# Substitutions in a nanobody designed against chloroplastic 30S ribosomal protein 3

The target was the chloroplastic 30S ribosomal protein 3 of Cyanidiaceae, or possibly one domain of it.

Target sequence: MKLKLKTVSSAHLLAIAVDQMLTATVFMPVTCYYFWPRTDAWNLLKTELESKVWIPISQRKQLLDEATHVINHWQNHAFLLVITGFLCYSS

Starting nanobody, numbered sequentially along the chain: QVQLVESGGGSVQAGGSLRLSCVASGDTFRLNPLGWFRQAPGKEREGVAALIKSGGSTYYADSVKGRFTVSLDNAKNTVYLQMNSLKPEDTALYYCAARPRFYPGYTGPINDYYWGQGTQVTVSA

In silico complex, binder last:
Amino acid sequence: MKLKLKTVSSAHLLAIAVDQMLTATVFMPVTCYYFWPRTDAWNLLKTELESKVWIPISQRKQLLDEATHVINHWQNHAFLLVITGFLCYSS
Amino acid sequence: QVQLVESGGGSVQAGGSLRLSCVASGDTFRLNPLGWFRQAPGKEREGVAALIKSGGSTYYADSVKGRFTVSLDNAKNTVYLQMNSLKPEDTALYYCAARPRFYPGYTGPINDYYWGQGTQVTVSA
């Protein structure tokens, strides 16, 4: 069984879901998409993955670690766009 | 919680140099990225320089490239902005900013920054 993060991002929005890879080109959704910067997005994704008891604990931990990396990369990129003037900061 | 305190601002003639410091206190191990912003009177706050702690990458606004250098002293939890070849256009209130790094136990805002109170830089012709 092979599970994979699916991500879509822009400067203002990050979406993460988990798919099951059935073949190199065929994927089945496992979770809904969750959206950052919503503050509950991490806990909702984590809770949905935990509710799926058929997911091995080691694979769930790996997916959540990868999601942590994706979130931080997205936040760093958004900050850099503001610094370089591609994106205006509004308070 | 984190506090950022800027220092090193002042008045200088055009062509001069200043070094700004930003001391971070509190839970500073979770800050990434860190950077400098500035705001001149009647203008919007604009980015100046950023530093990504992992890998040490630095980034600059076009208007300051080659003149300003951002750096970090992890031991002192201090971010510096070395400003050389200063111009009157660099006159502004300079702010240190940092974003909390996301980690599984983090409960705060995902896309919010910690800000300092700012330090004034004035460059006379």

All structures were computer models, and all effects on binding were predicted from them rather than measured.

(1) Changing asparagine 111 to leucine, in the binder's CDR3, was predicted to strengthen binding greatly. Asn111 had packed only against target Pro37, whereas leucine also reached Trp74, and these two rings probably suited a nonpolar side chain better than an amide. Nearby, binder Arg99 gained contact with target Phe79, the Pro100 backbone hydrogen-bonded to target Gln75, and Arg101 bonded to target Asn72. This mutant became the current lead.

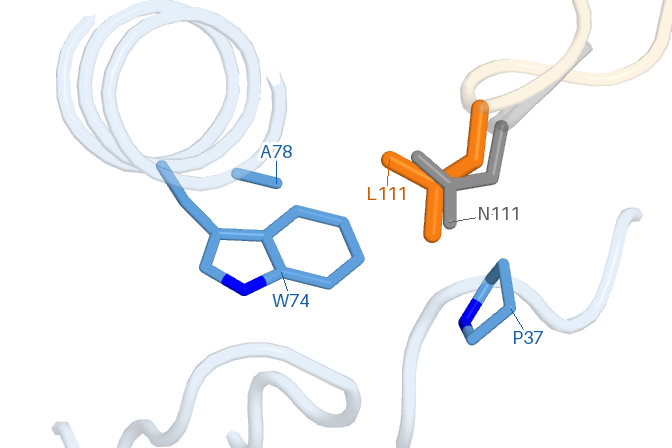
Asparagine 111 to leucine near target Pro37, Trp74 and Ala78, with the old side chain gray, the new one orange and target residues blue. In every panel, a dashed line is a polar contact in that particular model; the text follows the consensus of the predictions, so the two can differ.

(2) The mutant combining isoleucine 52 to threonine (CDR2) with leucine 111 to arginine scored far below the current lead. Ile52 had rested on target Asn76, and Leu111 on target Pro37 and Trp74. No reliable binding arrangement was obtained, so the new contacts were unknown. Both substitutions removed hydrophobic surface, and either could have been responsible.

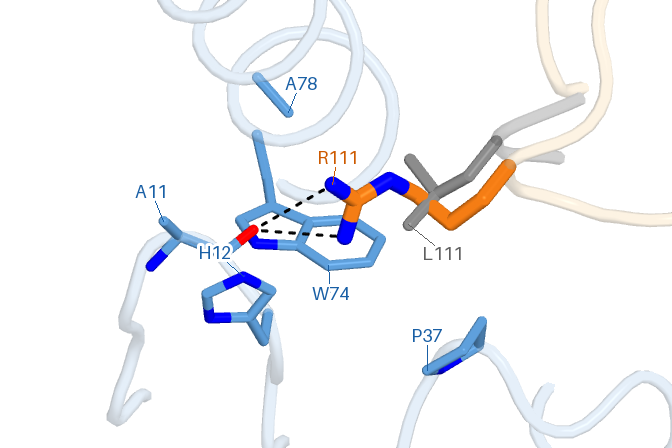
Leucine 111 to arginine, with target Ala11, His12, Pro37, Trp74 and Ala78.

(3) Proline 33 to asparagine (CDR1), together with tyrosine 113 to isoleucine (CDR3), was predicted to improve binding. Asn33 kept the proline's packing on target Phe79 and added a hydrogen bond to target Asn76, as did its neighbor Asn32. Ile113 stayed on Phe79 but gave up the tyrosine's contact with target Tyr89, and binder Phe37 lost Phe79. Pairing of amides at Asn76 may have outweighed these losses, although neither substitution was tested alone. Both were carried forward in the current lead.

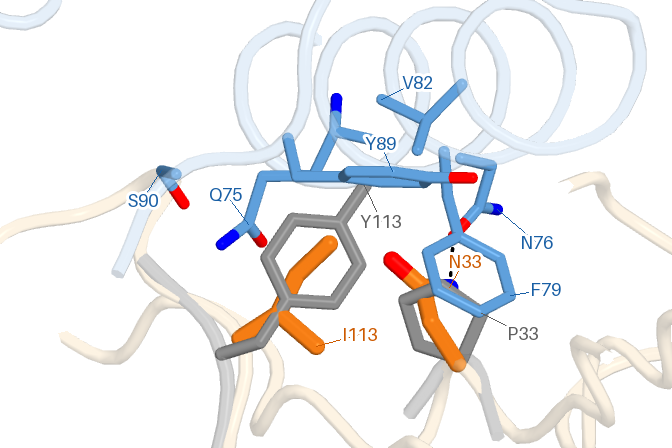
Proline 33 to asparagine and tyrosine 113 to isoleucine, with target Gln75, Asn76, Phe79, Val82, Tyr89 and Ser90.

(4) Asparagine 33 to histidine and leucine 34 to methionine, both in CDR1, were together predicted to weaken binding severely. His33 retained the bond to target Asn76 and packed on target Gln75, Asn76 and Phe79, but binder Asn32 lost its own bond to Asn76. Residue 34 only grazed Phe79 in either form. The larger ring may have displaced its neighbor, though the methionine could also have contributed.

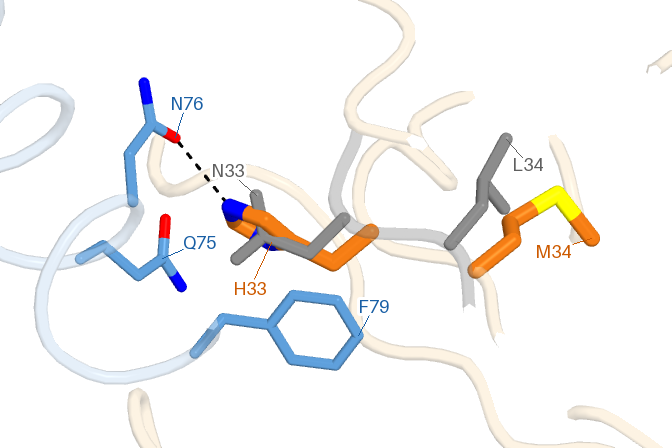
Asparagine 33 to histidine and leucine 34 to methionine, with target Gln75, Asn76 and Phe79.

(5) With asparagine 33 to threonine and arginine 101 to serine (CDR3), the design scored far below the current lead. Thr33 still lay against target Phe79 but made no bond to Asn76, perhaps because its hydroxyl had too short a reach. Ser101, like the arginine, only brushed target Asn72 and Gln75. Binder Ala50 also lost contact with Phe79. The missing hydrogen bond was a plausible cause, but was not isolated.

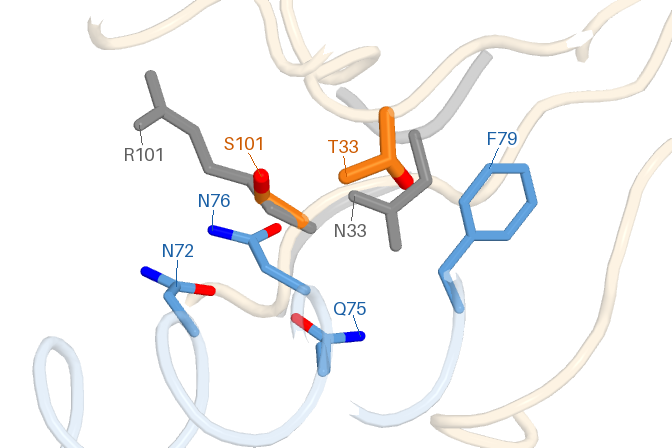
Asparagine 33 to threonine and arginine 101 to serine, with target Asn72, Gln75, Asn76 and Phe79.

(6) Leucine 34 to phenylalanine left predicted binding essentially unchanged. Both side chains had only marginal contact with target Phe79, which probably explained why the larger ring mattered little. Binder Tyr59 lost its packing on target Leu80 without evident cost. The current lead was retained.

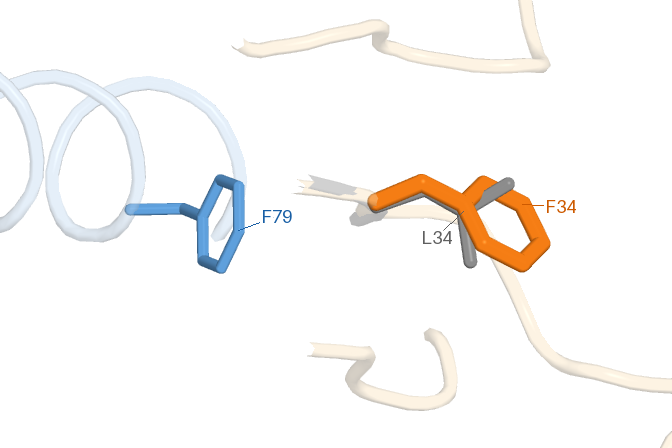
Leucine 34 to phenylalanine, with target Phe79.

(7) Tyrosine 59 to arginine (CDR2), paired with leucine 111 to glycine, was predicted to impair binding. Arg59 extended the tyrosine's contact with target Leu80 to Ile83 and Thr84. Gly111, however, lost the packing on target Pro37 and Trp74 and a backbone bond that Leu111 made to target Ser90 in the current lead. Among other shifts, binder Arg99 traded target Phe79 for a bond to Tyr89, and binder Pro100 lost its bond to target Gln75. Removing the leucine side chain may have cost more than Arg59 could recover.

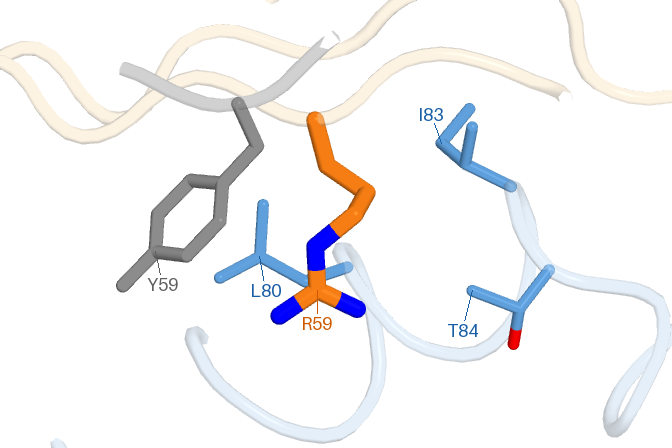
Tyrosine 59 to arginine, with target Leu80, Ile83 and Thr84.

(8) Adjacent CDR3 substitutions, isoleucine 110 to leucine and leucine 111 to arginine, were predicted to weaken binding greatly. Leu110 kept the contacts with target Trp36, Pro37 and Gln75 but no longer reached Ile71. Arg111 held only target Pro37, losing Trp74 and the Ser90 bond, and binder Pro100 again lost its bond to Gln75. Altered branching at 110 and a charge at 111 could each have loosened the fit to this largely nonpolar surface.

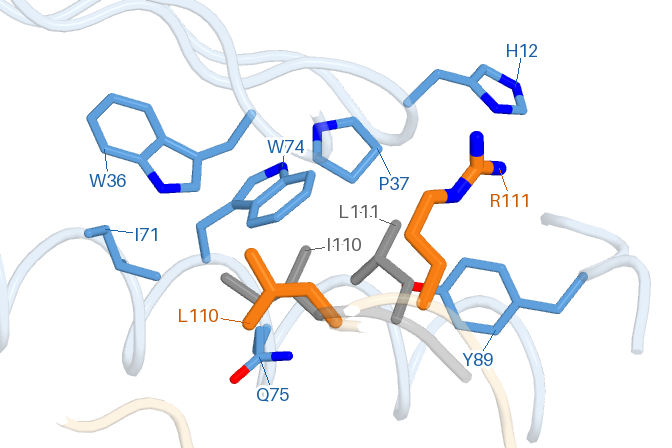
Isoleucine 110 to leucine and leucine 111 to arginine, with target His12, Trp36, Pro37, Ile71, Trp74, Gln75 and Tyr89.

(9) Isoleucine 110 to glutamine, on its own, scored far below the current lead. Glutamine kept the backbone bond to target Gln75, added a second hydrogen bond to it and still touched Trp36 and Pro37. It lost the packing on target Ile71 and Gln75, however, and the bond from binder Pro100 to Gln75 disappeared. The new polar contact apparently could not replace the isoleucine's close hydrophobic fit.

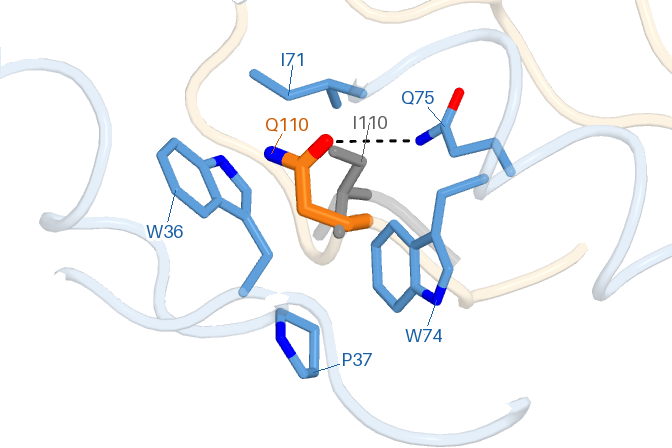
Isoleucine 110 to glutamine, with target Trp36, Pro37, Ile71, Trp74 and Gln75.

(10) Arginine 101 to serine combined with leucine 111 to valine was predicted to impair binding severely. Val111 still packed on target Pro37 and Trp74 but lacked the backbone bond to Ser90. Residue 101 remained peripheral to target Asn72 and Gln75, and binder Ala50 left target Phe79, as in mutant 5. These modest changes did not readily explain so large a drop. The serine shared by both mutants may have affected the loop's shape.

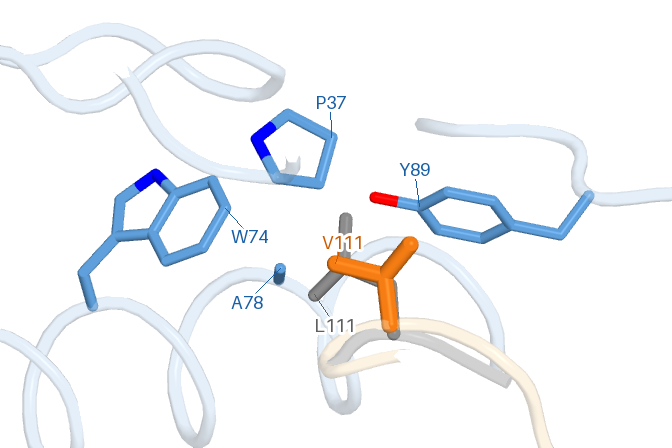
Leucine 111 to valine, with target Pro37, Trp74, Ala78 and Tyr89.

(11) Introducing arginine 101 to proline and phenylalanine 102 to tyrosine into CDR3 gave a design that scored far below the current lead. Tyr102 preserved the packing on target Trp42 and Ile71 and the backbone bonds to Asn72 and Gln75, but lost Thr68. Pro101 had as little target contact as the arginine, and binder Ala50 again lost target Phe79. Either the added hydroxyl or proline's constraint on the backbone might have disturbed the fit.

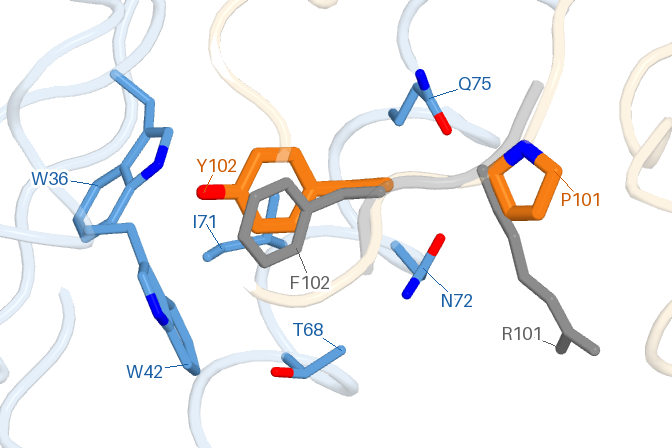
Arginine 101 to proline and phenylalanine 102 to tyrosine, with target Trp36, Trp42, Thr68, Ile71, Asn72 and Gln75.

(12) Phenylalanine 102 to lysine was predicted to weaken binding drastically. The phenyl ring had lain against target Trp42, Thr68 and Ile71 while its backbone bonded to Asn72 and Gln75. With lysine, the binder could not be placed on the target with confidence. This suggested that the ring was an anchor for which a flexible, charged chain was a poor replacement.

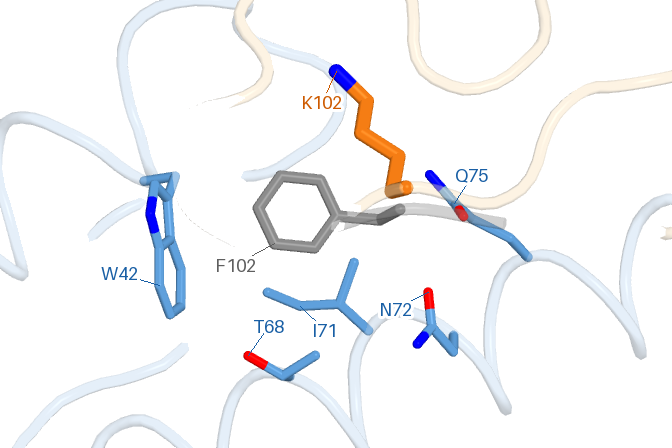
Phenylalanine 102 to lysine, with target Trp42, Thr68, Ile71, Asn72 and Gln75.

(13) Isoleucine 52 to leucine scored far below the current lead. Both isomers packed on target Asn76 and Leu80, and the mutant even gained a backbone bond from binder Ser54 to Asn76 and contact between binder Arg99 and target Gln75. The contacts did not account for the result.

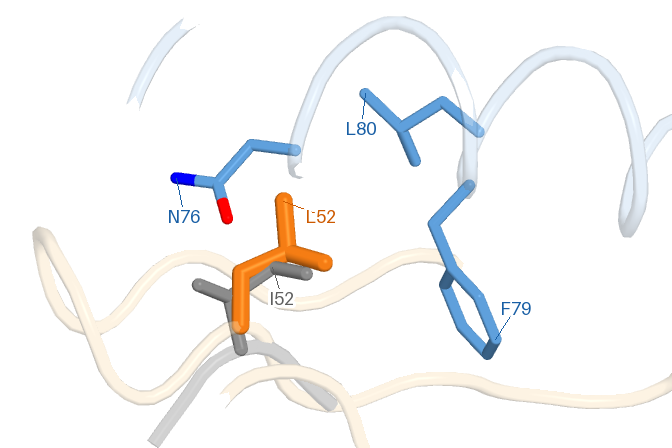
Isoleucine 52 to leucine, with target Asn76, Phe79 and Leu80.

(14) Asparagine 33 to isoleucine, made with leucine 111 to aspartate, was predicted to impair binding greatly. Ile33 packed on target Phe79 and Leu80 but could not form the side-chain bond to Asn76. Asp111 kept target Pro37 while losing Trp74 and the Ser90 bond, and binder Arg99 shifted its packing from target Phe79 to Gln75. Each substitution reversed the polarity of its position, so both may have contributed.

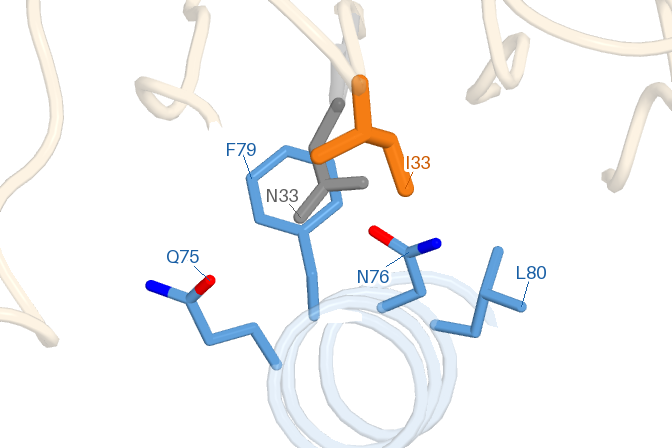
Asparagine 33 to isoleucine, with target Gln75, Asn76, Phe79 and Leu80.

(15) Arginine 99 to serine, in CDR3, was predicted to weaken binding sharply. Arginine had both packed on target Phe79 and hydrogen-bonded to the backbone of Gln75. Serine kept only the Phe79 contact, probably being too short to reach that backbone, and binder Ala50 lost Phe79. New packing of binder Asn33 on target Asn76 and of Ile113 on target Tyr89 did not compensate.

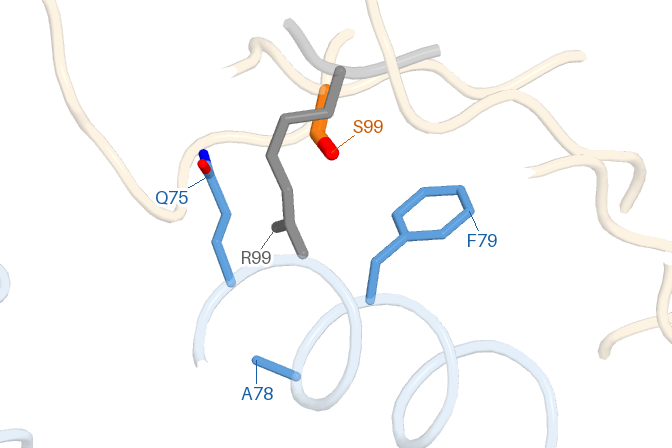
Arginine 99 to serine, with target Gln75, Ala78 and Phe79.

(16) Arginine 99 to tyrosine scored below the current lead. The ring packed on target Ala78 and Phe79 but made no bond to the Gln75 backbone. Binder Ile113 moved from target Phe79 to Tyr89, and Tyr59 lost target Leu80. The penalty was smaller than with serine, suggesting that bulk recovered part of arginine's contribution but did not replace its hydrogen bond.

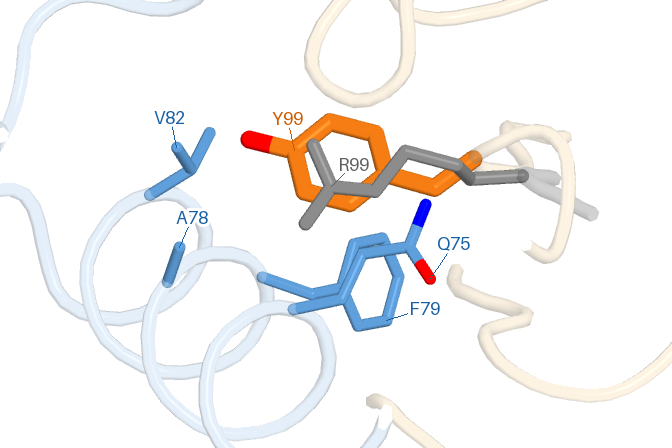
Arginine 99 to tyrosine, with target Gln75, Ala78, Phe79 and Val82.

(17) Arginine 30 to tyrosine and leucine 34 to phenylalanine, both in CDR1, were together predicted to strengthen binding. Residue 30 had no consistent target contact before or after, and residue 34 still only skimmed target Phe79. Binder Arg45, in the framework, gained a bond to target Tyr89, while Tyr59 lost target Leu80. Because Phe34 alone had been neutral in mutant 6, the gain pointed to Tyr30, alone or in concert with Phe34, presumably acting indirectly. This mutant became the current lead.

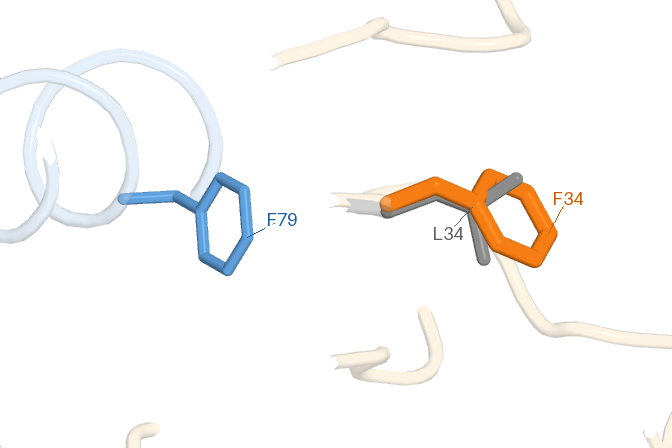
Leucine 34 to phenylalanine, with target Phe79.

(18) The mutant carrying asparagine 32 to histidine (CDR1) and phenylalanine 102 to serine scored far below the current lead. Asn32 had bonded to target Asn76, and Phe102 had covered target Trp42, Thr68 and Ile71. No dependable complex emerged. Loss of the ring was a likely cause, given mutant 12, and the effect of His32 could not be separated from it.

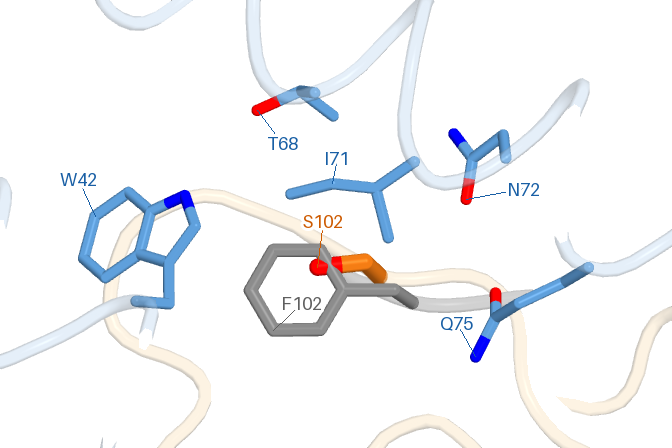
Phenylalanine 102 to serine, with target Trp42, Thr68, Ile71, Asn72 and Gln75.

(19) Arginine 99 to tyrosine with leucine 111 to arginine was predicted to impair binding severely. Tyr99 packed on target Gln75 and Phe79 but lacked the bond to the Gln75 backbone. Arg111 kept target Pro37 and Trp74 and bonded to Gln75 and the Ala11 backbone. Meanwhile, binder Arg45, Ala50 and Arg101 lost their contacts with target Tyr89, Phe79 and Asn72, respectively. The drop exceeded that for Tyr99 alone on the earlier lead, hinting that a charge at 111 was costly despite its new bonds.

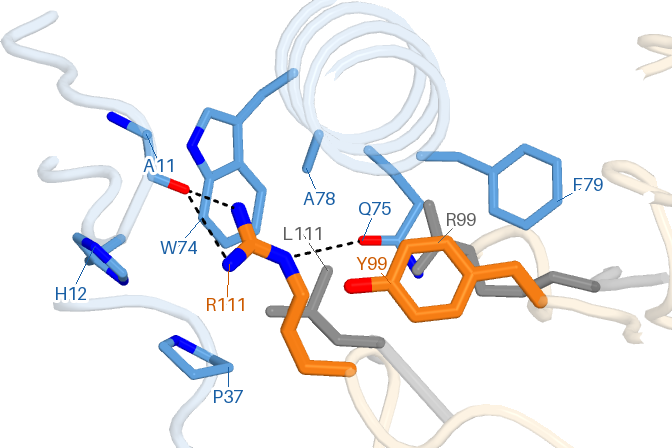
Arginine 99 to tyrosine and leucine 111 to arginine, with target Ala11, His12, Pro37, Trp74, Gln75, Ala78 and Phe79.

Mutant 17 was the best design overall, scoring far above the starting nanobody with a confidently predicted interface. It differed from the start by Tyr30, Asn33, Phe34, Leu111 and Ile113.

Final sequence: QVQLVESGGGSVQAGGSLRLSCVASGDTFYLNNFGWFRQAPGKEREGVAALIKSGGSTYYADSVKGRFTVSLDNAKNTVYLQMNSLKPEDTALYYCAARPRFYPGYTGPILDIYWGQGTQVTVSA

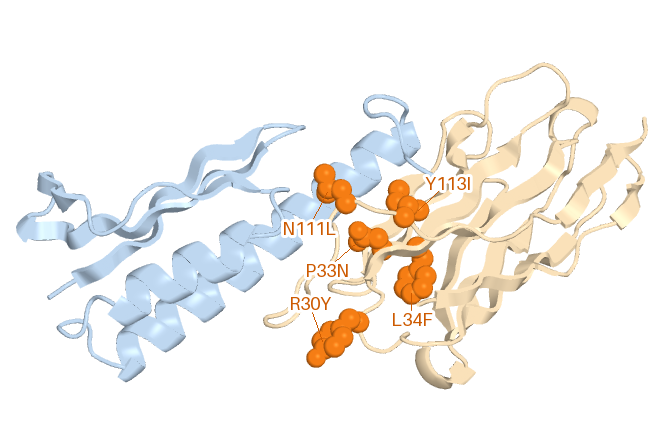
The whole final complex, with the target pale blue, the binder pale orange and side chains that differ from the start as orange spheres.

The predictions favored a binder that covered the target's hydrophobic patches while hydrogen-bonding to the helix bearing Asn72, Gln75 and Asn76. The best-supported positions were in CDR3: a phenyl ring at 102 against target Trp42, Thr68 and Ile71; isoleucine at 110 and leucine at 111 against target Trp36, Pro37 and Trp74; and arginine at 99, lying on target Phe79 and bonding to the Gln75 backbone. Isoleucine was also preferred at 52, beside target Asn76. Asparagines at 32 and 33 bonding to Asn76, Ile113 on target Phe79 and Val82, and arginine at 101 were favored less conclusively, having been varied only in pairs. Binder Phe37, Arg45, Ala50, Tyr59 and Trp115 completed the cover of the target's C-terminal stretch.

The predictions argued against polar or charged side chains at 102, 110 and 111, against shortening residue 99, and against assuming that a conservative swap, such as leucine for isoleucine at 52, would be harmless. Extra hydrogen bonds did not improve predicted binding when they came at the expense of a well-fitted hydrophobic side chain.